# Reshaping an Antibody Fv Against Ribosome Hibernation Promoting Factor, Step by Step

The target is ribosome hibernation promoting factor from Pseudomonadota, in this sequence: MQIDIQSRHFTLTEALRGYIKRRLGFALGSRDEHIRRVRVRLSDVNGPKGGDDKCCHVQVTLEHLPDIVIKDTEADLYRAIDRAADRADRTLGRRLARQRTRGRSTAMRPQLTTAEIL

The starting binder is an antibody Fv, with heavy chain HC and light chain LC each numbered sequentially from its first residue: VH: EVQLVESGGGLVQPGGSLRLSCAASGFKFRYYAIHWVRQAPGKGLEWVAAIFFHFNLKYYADSVKGRFTISADTSKNTAYLQMNSLRAEDTAVYYCSREGRRLRADVWGQGTLVTVSS VL: DIQMTQSPSSLSASVGDRVTITCRASQDIYNPLAWYQQKPGKAPKLLIYSTDYLESGVPSRFSGSRSGTDFTLTISSLQPEDFATYYCQQAQGNPWTFGQGTKVEIK

A model of the two together, with the target as the first chain:
């Protein structure tokens, strides 16, 4: 699994790069046979005006499914990264479950249960 | 079922070497990170080193950098800590732990004692 | 490095008491703060992760909370099996850092 990390309008430190790789590696890594690439773009949208101005954009390119695109904007950058990672993990899980359900037999609801993420 | 088991501890003279092993069972080792954490007798927990398999990333505490090497053999589901140039202050119980989703360190081994003494 | 300053270093309490242990981070961390219980001769056991999420199988008398850079572990009604040393740990920065520990003793 290849992760490409970019930032706009602030410095991407090694500590921040390491955090993103850890968070997304653990969130997505067990399903890496379905993933072609992960792109993460970080930005500071509103600058010093305050509010929710740190954005984490995660794009997961899948082998045989449409891309997953998550955009999370928070006041704190680490919160944006955390929430984007959790949402990407959950979205990938739902899509793979829906694909398995659709490929088996008579149609069932795509979301029978939410898998526990532990 | 899900387990980590440390081994390789013992008594060694200052300047000597030991190799610790952390054998995993009940889970796919490559989806996690493995950390080494030590605890000197009567003291608190001190982080030592980590290996992240998704990106082949290795990290070391400043106190062990240049002397210790973390590695792994994913085919044997085992991580290693090579400890060289051992000092009296390296005396501790050495634990391994796995890190996964949400940065949880949910599984720890029982520890292996390393004693560095003349 | 992110330093975790844990207090108190030890405390004595009776069964049934409410116990509070505090860790202060030397800089802002958001979420990856964990609490561990360790009994003599045993490995640390995860109680709380991500500040306030209870690990599966951990009794509900344990809870975590945060105010700014101060993180708190609360035991709402201390039980005899809660004699242990407790550690906080942050995983936001690299490396992991631990508080120095709090030993909980029964009176």
């Amino acid at each position: 699994m290849q992760i490409d990390i970019q930032s706009r309008h602030f410095t991407l430190t090694e500590a921040l790069r390491g955090y993103i790789k850890r968070r997304l590696g653990f969130a997505l890594g067990s399903r890496d046979e379905h993933i072609r690439r992960v792109r993460v773009r970080l930005s500071d949208v509103n600058g010093p005006k305050g509010g929710d101005d740190k954005c984490c954009h995660v794009q997961v390119t899948l082998e045989h499914l449409p891309d997953i695109v998550i955009k999370d904007t928070e006041a704190d950058l680490y919160r944006a990264i955390d929430r984007a990672a959790d949402r990407a993990d959950r979205t990938l899980g739902r899509r793979l479950a829906r694909q398995r359900t659709r490929g088996r037999s008579t149609a069932m609801r795509p979301q029978l249960t939410t898998a526990e993420i532990l | 079922e899900v387990q980590l088991v440390e081994s390789g501890g013992g008594l060694v003279q200052p300047g000597g070497s030991l190799r610790l092993s952390c054998a995993a069972s009940g889970f796919k080792f490559r989806y996690y990170a493995i950390h080494w954490v030590r605890q000197a007798p009567g003291k608190g927990l001190e982080w030592v080193a980590a290996i992240f398999f998704h990106f082949n990333l290795k990290y070391y505490a400043d106190s062990v950098k240049g002397r210790f090497t973390i590695s792994a053999d994913t085919s044997k589901n085992t991580a290693y800590l090579q400890m060289n140039s051992l000092r009296a202050e390296d005396t501790a119980v050495y634990y391994c732990s796995r890190e996964g989703r949400r940065l949880r360190a949910d599984v720890w081994g029982q520890g292996t004692l390393v004693t560095v003494s003349s | 490095d992110i330093q975790m300053t844990q207090s108190p270093s030890s405390l004595s309490a009776s069964v049934g008491d409410r116990v509070t242990i505090t860790c202060r981070a030397s800089q802002d961390i958001y979420n990856p703060l964990a609490w561990y219980q360790q009994k003599p001769g045993k490995a640390p056991k995860l109680l709380i992760y991500s500040t306030d999420y209870l690990e599966s199988g951990v009794p509900s008398r344990f809870s975590g909370s945060r105010s700014g850079t101060d993180f708190t572990l609360t035991i709402s009604s201390l039980q005899p099996e809660d004699f242990a040393t407790y550690y906080c740990q942050q995983a936001q920065g690299n490396p992991w850092t631990f508080g120095q520990g709090t030993k909980v003793e029964i009176k």

Every structure and every outcome below was computed; no assay was run, so whether any of these designs really binds is unknown.

## Step 1: HC Tyr31 to Asn, LC Asn31 to Tyr, LC Asn94 to Thr

The first set of mutations put asparagine in place of HC Tyr31 (CDR-H1), tyrosine in place of LC Asn31 (CDR-L1) and threonine in place of LC Asn94 (CDR-L3). The prediction showed essentially no change, so the starting design remained the running best. HC Tyr31 had rested on the target's Ser30, and the smaller asparagine still did. LC Tyr31 gained packing on the target's Asp76 and Arg79, where asparagine had only grazed Asp82. Elsewhere, HC His54 lost its hydrogen bond to the backbone of the target's Gly25, and LC Tyr30 lost one to Arg79. Gains and losses may simply have offset each other.

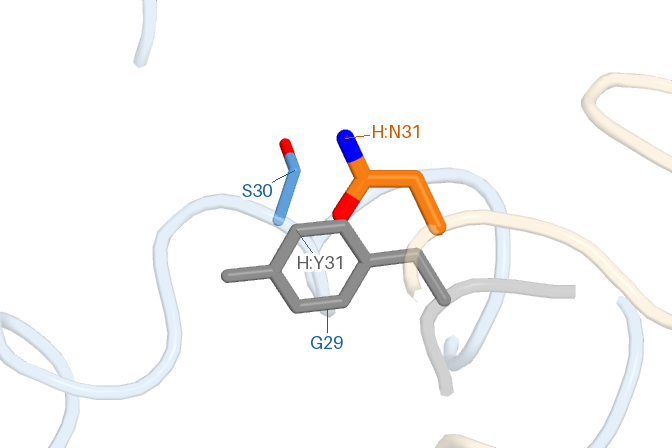
HC Tyr31 to Asn near the target's Gly29 and Ser30, with the old side chain in gray, the new one in orange and target residues in blue. Each close-up shows one of several predicted models, with close polar atoms joined by dashes; a bond that most other predictions lack is treated as absent in the text.

## Step 2: HC His54 to Leu, HC Arg101 to Lys, LC Gly93 to Asp

This step combined leucine in place of HC His54 (CDR-H2), lysine in place of HC Arg101 (CDR-H3) and aspartate in place of LC Gly93 (CDR-L3). The trio came out ahead in the prediction and became the running best. Leu54 gave up histidine's hydrogen bond to Gly25 but still packed on the target's Gly25 and Gly29. Lys101 kept the salt bridge with the target's Asp89, lost a hydrogen bond to Ser30, and now lay against Phe26 and Ala27. Asp93 made only light contact, partly with Arg22, a partner of opposite charge. Greater nonpolar contact around Phe26 may have helped, but the three mutations cannot be separated.

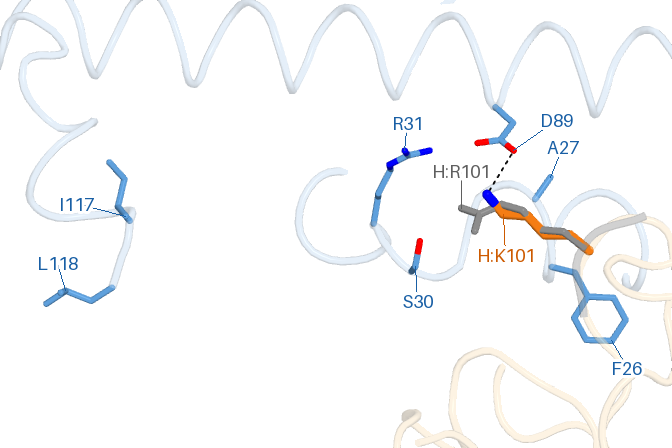
HC Arg101 to Lys, with the target's Phe26, Ala27, Ser30, Arg31, Asp89, Ile117 and Leu118.

## Step 3: HC Leu103 to Pro, LC Tyr30 to Asn

Here proline took the place of HC Leu103 (CDR-H3), and asparagine that of LC Tyr30 (CDR-L1). The pair came out behind in the prediction, and the running best stood. Leu103 had packed on four target residues, Tyr19, Arg22, Arg23 and Phe26; proline kept only Arg23. LC Asn30 still packed on Asp76 and Tyr78 and added a hydrogen bond to Asp76. HC Glu99 also switched its salt bridge from Arg22 to Arg23. The lost nonpolar contact at position 103 is a likely reason, though not an isolated one.

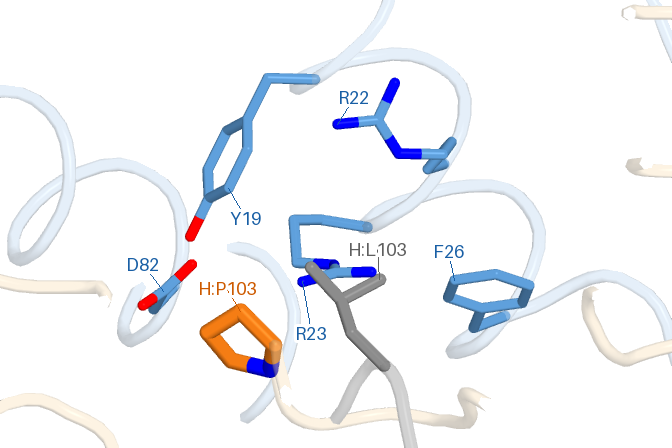
HC Leu103 to Pro, facing the target's Tyr19, Arg22, Arg23, Phe26 and Asp82.

## Step 4: HC Tyr31 to Gln, LC Asp93 to Met

Glutamine replaced HC Tyr31 in CDR-H1, and methionine replaced LC Asp93 in CDR-L3. The result was computed to be neither favorable nor unfavorable, and the running best was kept. Tyr31 had touched the target's Gly29 and Ser30; glutamine held on to Ser30 alone. At LC 93, both aspartate and methionine only skimmed Ala15 and Arg22, and aspartate's light touch on Tyr78 disappeared. With so little contact altered, a flat result is unsurprising.

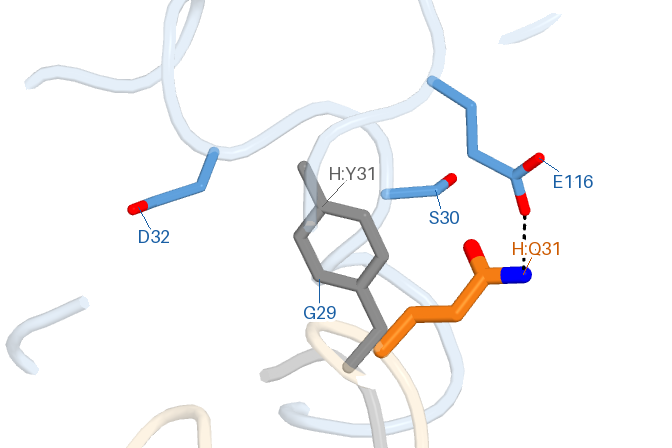
HC Tyr31 to Gln, beside the target's Gly29, Ser30, Asp32 and Glu116.

## Step 5: HC Tyr31 to Lys, LC Tyr30 to Arg, LC Asp93 to Tyr

This step introduced lysine in place of HC Tyr31 (CDR-H1), arginine in place of LC Tyr30 (CDR-L1) and tyrosine in place of LC Asp93 (CDR-L3). Together they were computed to be unfavorable, leaving the running best as it was. On paper the contacts looked promising: LC Arg30 formed salt bridges with the target's Asp76 and Asp82 and still packed on Tyr78, while HC Lys31 held on to Gly29 and Ser30. Against that, HC Arg102 lost its salt bridge with Asp86, and HC Lys101 lost its packing on Ala27. The contacts do not clearly explain the deficit.

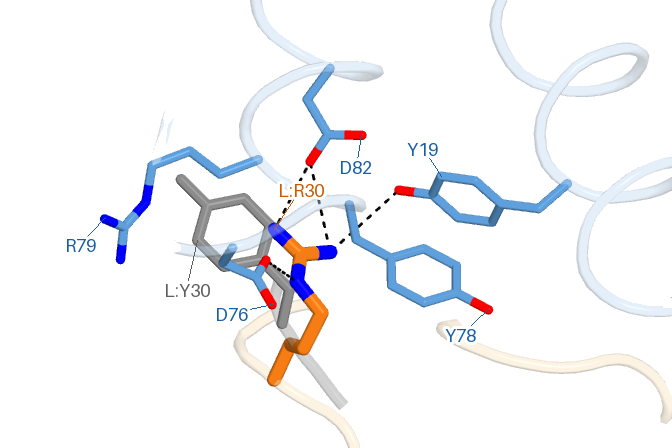
LC Tyr30 to Arg, among the target's Tyr19, Asp76, Tyr78, Arg79 and Asp82.

## Step 6: HC Tyr32 to Asn, HC Leu57 to Tyr, HC Glu99 to Gln

All three mutations fell in HC: asparagine in place of Tyr32 (CDR-H1), tyrosine in place of Leu57 (CDR-H2) and glutamine in place of Glu99 (CDR-H3). The combination came out behind, so the running best carried on. Glu99 had paired with the target's Arg22 while packing on Phe26. Glutamine is similar in size but uncharged, and it kept the packing without the salt bridge. Tyr57 gained a hydrogen bond to Lys21, and position 32 only brushed Phe26 either way. The backbone hydrogen bond from LC Ala91 to Arg22 also vanished. Weaker engagement of Arg22 is the likeliest explanation.

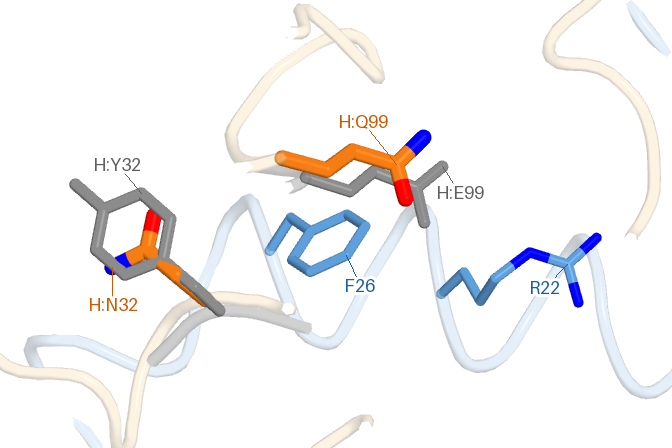
HC Glu99 to Gln and HC Tyr32 to Asn, near the target's Arg22 and Phe26.

## Step 7: HC Tyr31 to Ser, HC Leu103 to Arg

Serine was placed at HC Tyr31 (CDR-H1) and arginine at HC Leu103 (CDR-H3). This pair was computed to be unfavorable, and the running best did not change. Arg103 gained a hydrogen bond to the target's Tyr19 and a salt bridge with Asp82, but it sat close to the like-charged Arg23 and no longer packed on Tyr19, Arg22 or Phe26. Ser31 kept Gly29 and lost Ser30. HC Glu99 lost its salt bridge with Arg22. Putting positive charge into a spot already lined with arginines probably cost more than the new polar contacts returned.

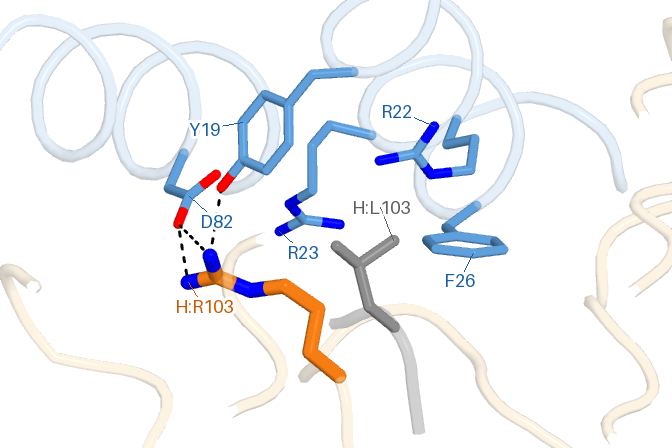
HC Leu103 to Arg, with the target's Tyr19, Arg22, Arg23, Phe26 and Asp82.

## Step 8: HC Leu54 to Asp, HC Glu99 to Arg

Two HC mutations were combined: aspartate in place of Leu54 (CDR-H2) and arginine in place of Glu99 (CDR-H3). They came out far behind in the prediction, and the running best was retained. The model could not settle on a reliable placement for this version, so its new contacts cannot be read. In the running best, Leu54 packed on the target's Gly25 and Gly29, and Glu99 paired with Arg22. Reversing the charge opposite Arg22 would be expected to turn attraction into repulsion, although the share owed to Asp54 is unknown.

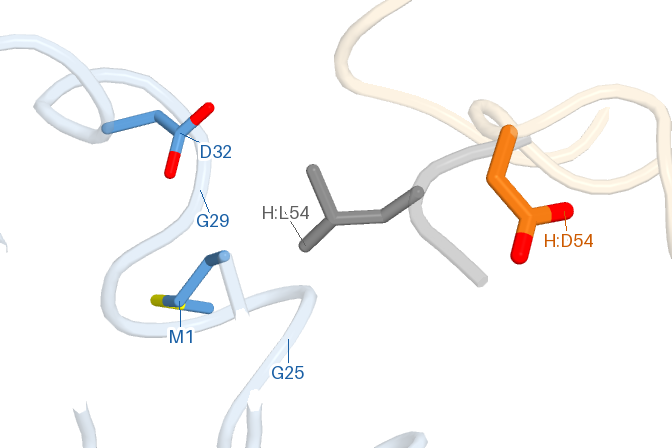
HC Leu54 to Asp, near the target's Met1, Gly25, Gly29 and Asp32.

## Step 9: HC Arg102 to Tyr, LC Tyr30 to Ser, LC Gln92 to Ile

Tyrosine replaced HC Arg102 (CDR-H3), serine replaced LC Tyr30 (CDR-L1) and isoleucine replaced LC Gln92 (CDR-L3). The prediction put this version level with the running best, which stayed in place. HC Tyr102 packed on the target's Asp86, where arginine had formed a salt bridge while crowding Arg23. LC Ser30 kept contact with Tyr78 and gained a hydrogen bond to Asp76. LC Ile92 preserved everything glutamine had done: packing on Tyr19 and Tyr78, and a hydrogen bond from its own backbone to Arg22. Most contacts were kept or exchanged, in line with the even result.

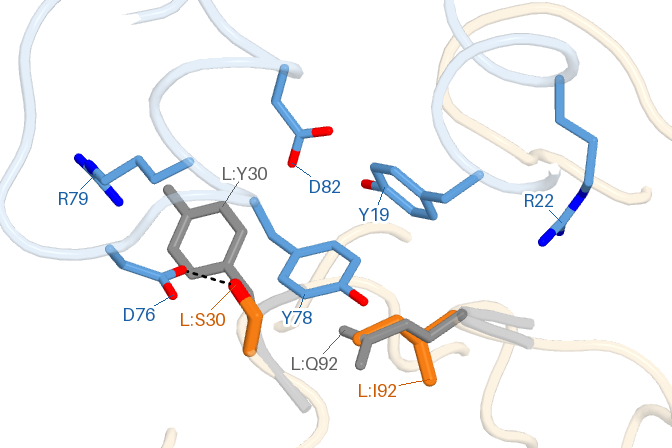
LC Gln92 to Ile and LC Tyr30 to Ser, around the target's Tyr19, Arg22, Asp76, Tyr78, Arg79 and Asp82.

## Step 10: HC Leu54 to Val, HC Arg102 to Glu

This time valine stood in for HC Leu54 (CDR-H2) and glutamate for HC Arg102 (CDR-H3). No meaningful difference was predicted, and the running best held. Val54 still packed on the target's Gly25, exchanging Gly29 for Met1, which HC Phe55 also reached. Glu102 made no lasting contact, so both the salt bridge with Asp86 and the nearness to Arg23 were gone. Since arginine had been attracted to one neighbor and repelled by the other, losing both may have roughly balanced.

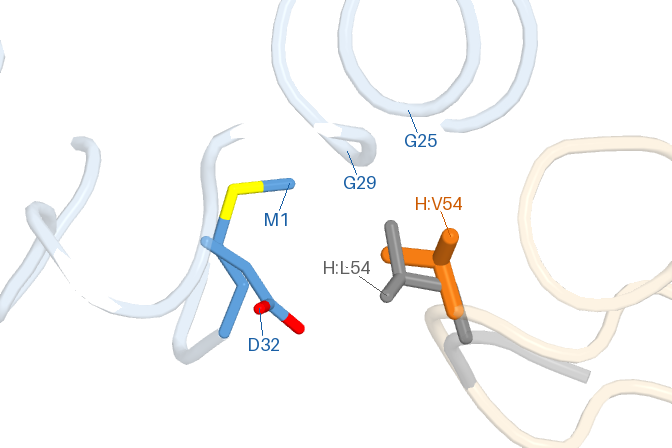
HC Leu54 to Val, near the target's Met1, Gly25, Gly29 and Asp32.

## Step 11: HC Tyr31 to Thr, HC Phe55 to Thr, LC Tyr30 to Gln

Threonine was substituted at both HC Tyr31 (CDR-H1) and HC Phe55 (CDR-H2), with glutamine at LC Tyr30 (CDR-L1). The set came out behind, and the running best was unchanged. Phe55 had packed on the target's Ile3, Lys21 and Gly25; threonine held none of them. HC Thr31 kept Ser30 but not Gly29, while LC Gln30 packed on Asp76 and Tyr78 just as tyrosine had. Losing a large aromatic at position 55 is the most visible change and a plausible cause.

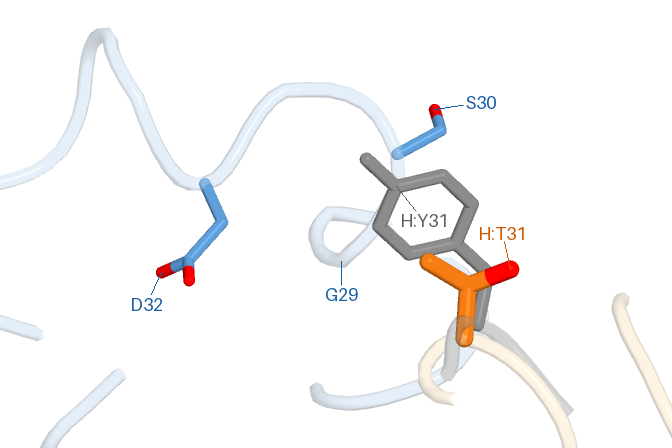
HC Tyr31 to Thr, beside the target's Gly29, Ser30 and Asp32.

## Step 12: HC Tyr32 to Arg, LC Tyr30 to Asp

Arginine went in at HC Tyr32 (CDR-H1) and aspartate at LC Tyr30 (CDR-L1). The prediction was a tie, and the running best remained. The binder settled in a somewhat shifted position, so contacts compare only loosely. HC Arg32 formed a hydrogen bond to the backbone of the target's Phe26. LC Asp30 sat near the like-charged Asp76, yet its side chain bonded to the backbone of Leu77 and Tyr78. The new hydrogen bonds may have paid for that repulsion.

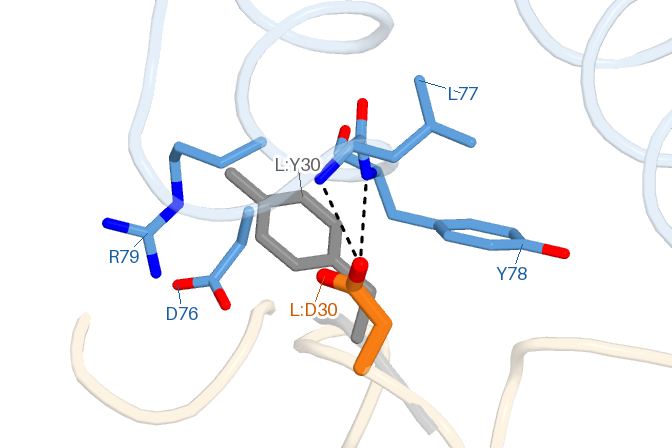
LC Tyr30 to Asp, with the old binder laid onto the new pose, near the target's Asp76, Leu77, Tyr78 and Arg79.

## Step 13: HC Arg30 to Ser, HC Phe52 to Met

Serine replaced HC Arg30 (CDR-H1), and methionine replaced HC Phe52 (CDR-H2). Computed as neutral, the pair left the running best where it was. Arg30 had formed a salt bridge with the target's Asp32; serine made no steady contact. Met52 stayed on Arg22 and Phe26 and added Gly25, as might be expected of another large nonpolar side chain. The Arg30 salt bridge therefore appears to add little to predicted binding.

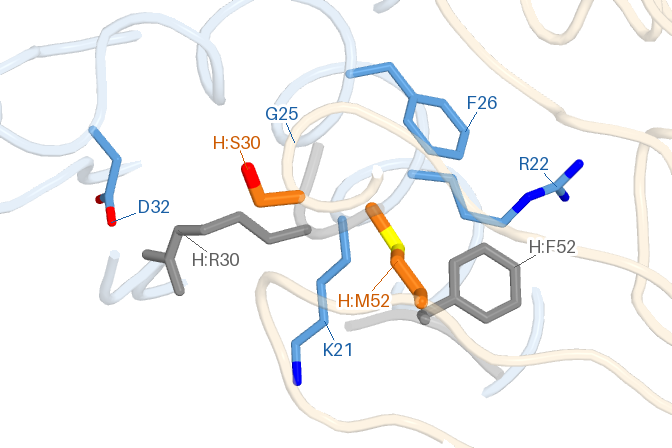
HC Phe52 to Met and HC Arg30 to Ser, with the target's Lys21, Arg22, Gly25, Phe26 and Asp32.

## Step 14: HC Arg30 to Tyr, HC Phe55 to His, HC Leu103 to Thr

Three HC positions changed: tyrosine for Arg30 (CDR-H1), histidine for Phe55 (CDR-H2) and threonine for Leu103 (CDR-H3). The combination came out far behind, and the running best survived. His55 kept Lys21, adding a hydrogen bond to its backbone, but lost Ile3 and Gly25. Thr103 merely grazed Arg23, and Tyr30 moved onto Ile117. The links to Arg22 from HC Glu99 and LC Ala91 broke as well. Shrinking nonpolar contact at both 55 and 103 probably contributed, in unknown proportions.

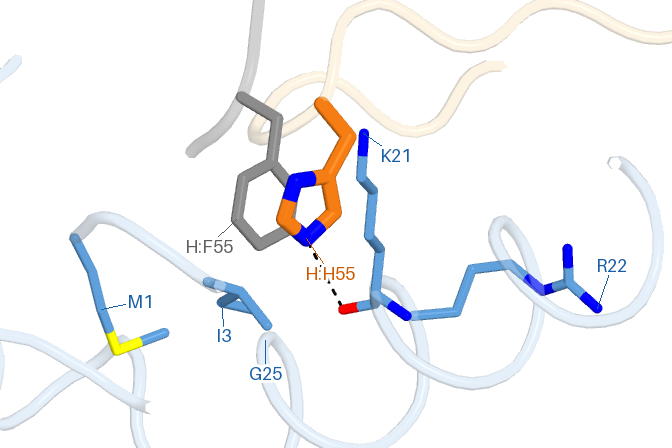
HC Phe55 to His, near the target's Met1, Ile3, Lys21, Arg22 and Gly25.

## Step 15: HC Tyr31 to Lys, HC Arg102 to Tyr, HC Leu103 to Gly

HC received lysine in place of Tyr31 (CDR-H1), tyrosine in place of Arg102 and glycine in place of Leu103 (both CDR-H3). The trio was computed to be strongly unfavorable, so the running best persisted. The pose shifted. Gly103, with no side chain to offer, just touched the target's Arg23, and Lys31 made only light contacts. Tyr102 did form a hydrogen bond to Asp86, but LC Ala91 lost its backbone bond to Arg22. The emptied position 103 is the likeliest weakness, though the mutations came together.

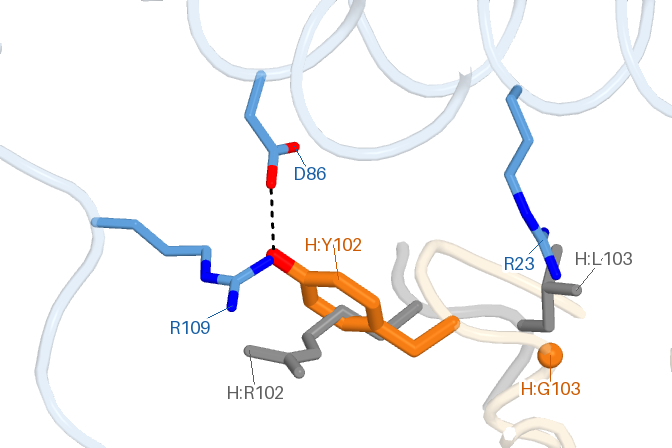
HC Arg102 to Tyr and HC Leu103 to Gly, with the old binder laid onto the new pose, near the target's Arg23, Asp86 and Arg109.

## Step 16: HC Ala33 to Val, LC Gln92 to Ile

Valine took the place of HC Ala33 (CDR-H1), and isoleucine that of LC Gln92 (CDR-L3). The pair came out ahead in the prediction and became the new running best. Val33 packed on the target's Arg22 as well as Phe26, whereas alanine had reached only Phe26. LC Ile92 again kept glutamine's packing and backbone hydrogen bond. Around them, HC Phe55 reached Met1, and LC Tyr30 packed on Tyr19 and bonded to Asp82. Added nonpolar bulk may explain the gain, but its division between the two mutations is unresolved.

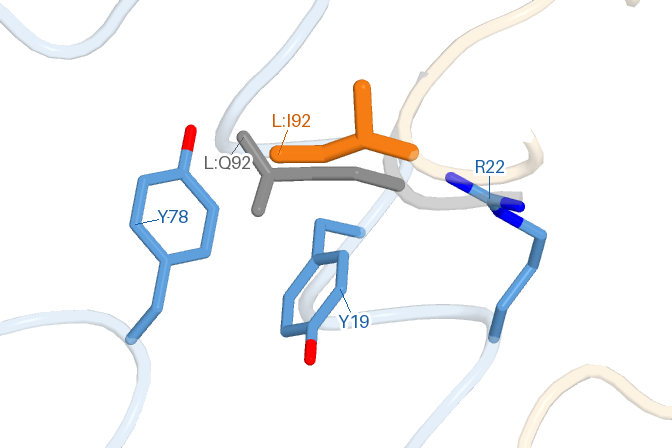
LC Gln92 to Ile, facing the target's Tyr19, Arg22 and Tyr78.

## The Overall Best Design

The design from Step 16 was the overall best, predicted to be better than the start and modelled with a confident interface. It carries HC Val33, Leu54 and Lys101, and LC Ile92 and Asp93: VH: EVQLVESGGGLVQPGGSLRLSCAASGFKFRYYVIHWVRQAPGKGLEWVAAIFFLFNLKYYADSVKGRFTISADTSKNTAYLQMNSLRAEDTAVYYCSREGKRLRADVWGQGTLVTVSS VL: DIQMTQSPSSLSASVGDRVTITCRASQDIYNPLAWYQQKPGKAPKLLIYSTDYLESGVPSRFSGSRSGTDFTLTISSLQPEDFATYYCQQAIDNPWTFGQGTKVEIK

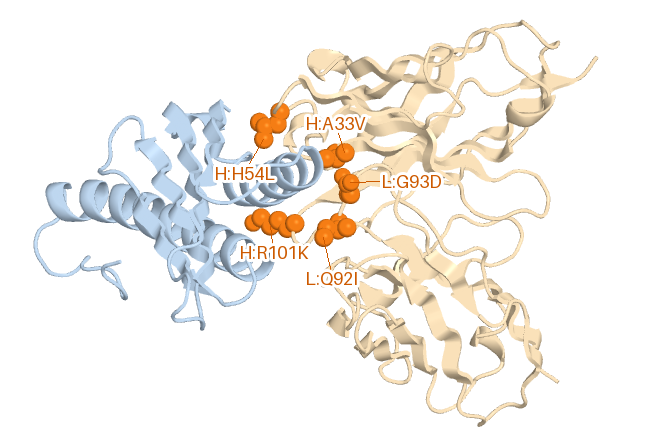
The whole final complex, with the target in pale blue, the binder in pale orange and the side chains that differ from the start as orange spheres.

## What This Target Wants From a Binder

The predictions favor a nonpolar core around the target's Phe26, flanked by charges matched to its neighbors. HC 103 is the clearest case: leucine spans Tyr19, Arg22 and Phe26, and proline, arginine, threonine and glycine all appeared in sets that fell behind. HC 55 favors a large aromatic, since the sets with threonine or histidine also lost ground. HC 52 accepts phenylalanine or methionine, HC 54 leucine or valine, and HC 33 seems to suit valine.

HC 99 should stay negative to meet Arg22; sets with neutral glutamine did worse, and those with positive arginine far worse. Lysine at HC 101 keeps the pairing with Asp89 while packing on Phe26. In LC, isoleucine at 92 fits against Tyr19 and Tyr78.

Other positions look more forgiving. HC 102 tolerated tyrosine and glutamate, and HC 30 tolerated serine. LC 30 matched the running best with serine or aspartate, while its sets with asparagine, arginine or glutamine trailed for reasons that remain mixed. HC 31 was level with asparagine or glutamine, but lysine, serine and threonine were tested only in sets that lost.

The main things to avoid are small or charged residues at HC 103, and positive charge facing Arg22. New salt bridges are no guarantee either: two of them at LC 30 did not lift their set. Because most mutations were tested together, these preferences are computed tendencies rather than isolated effects.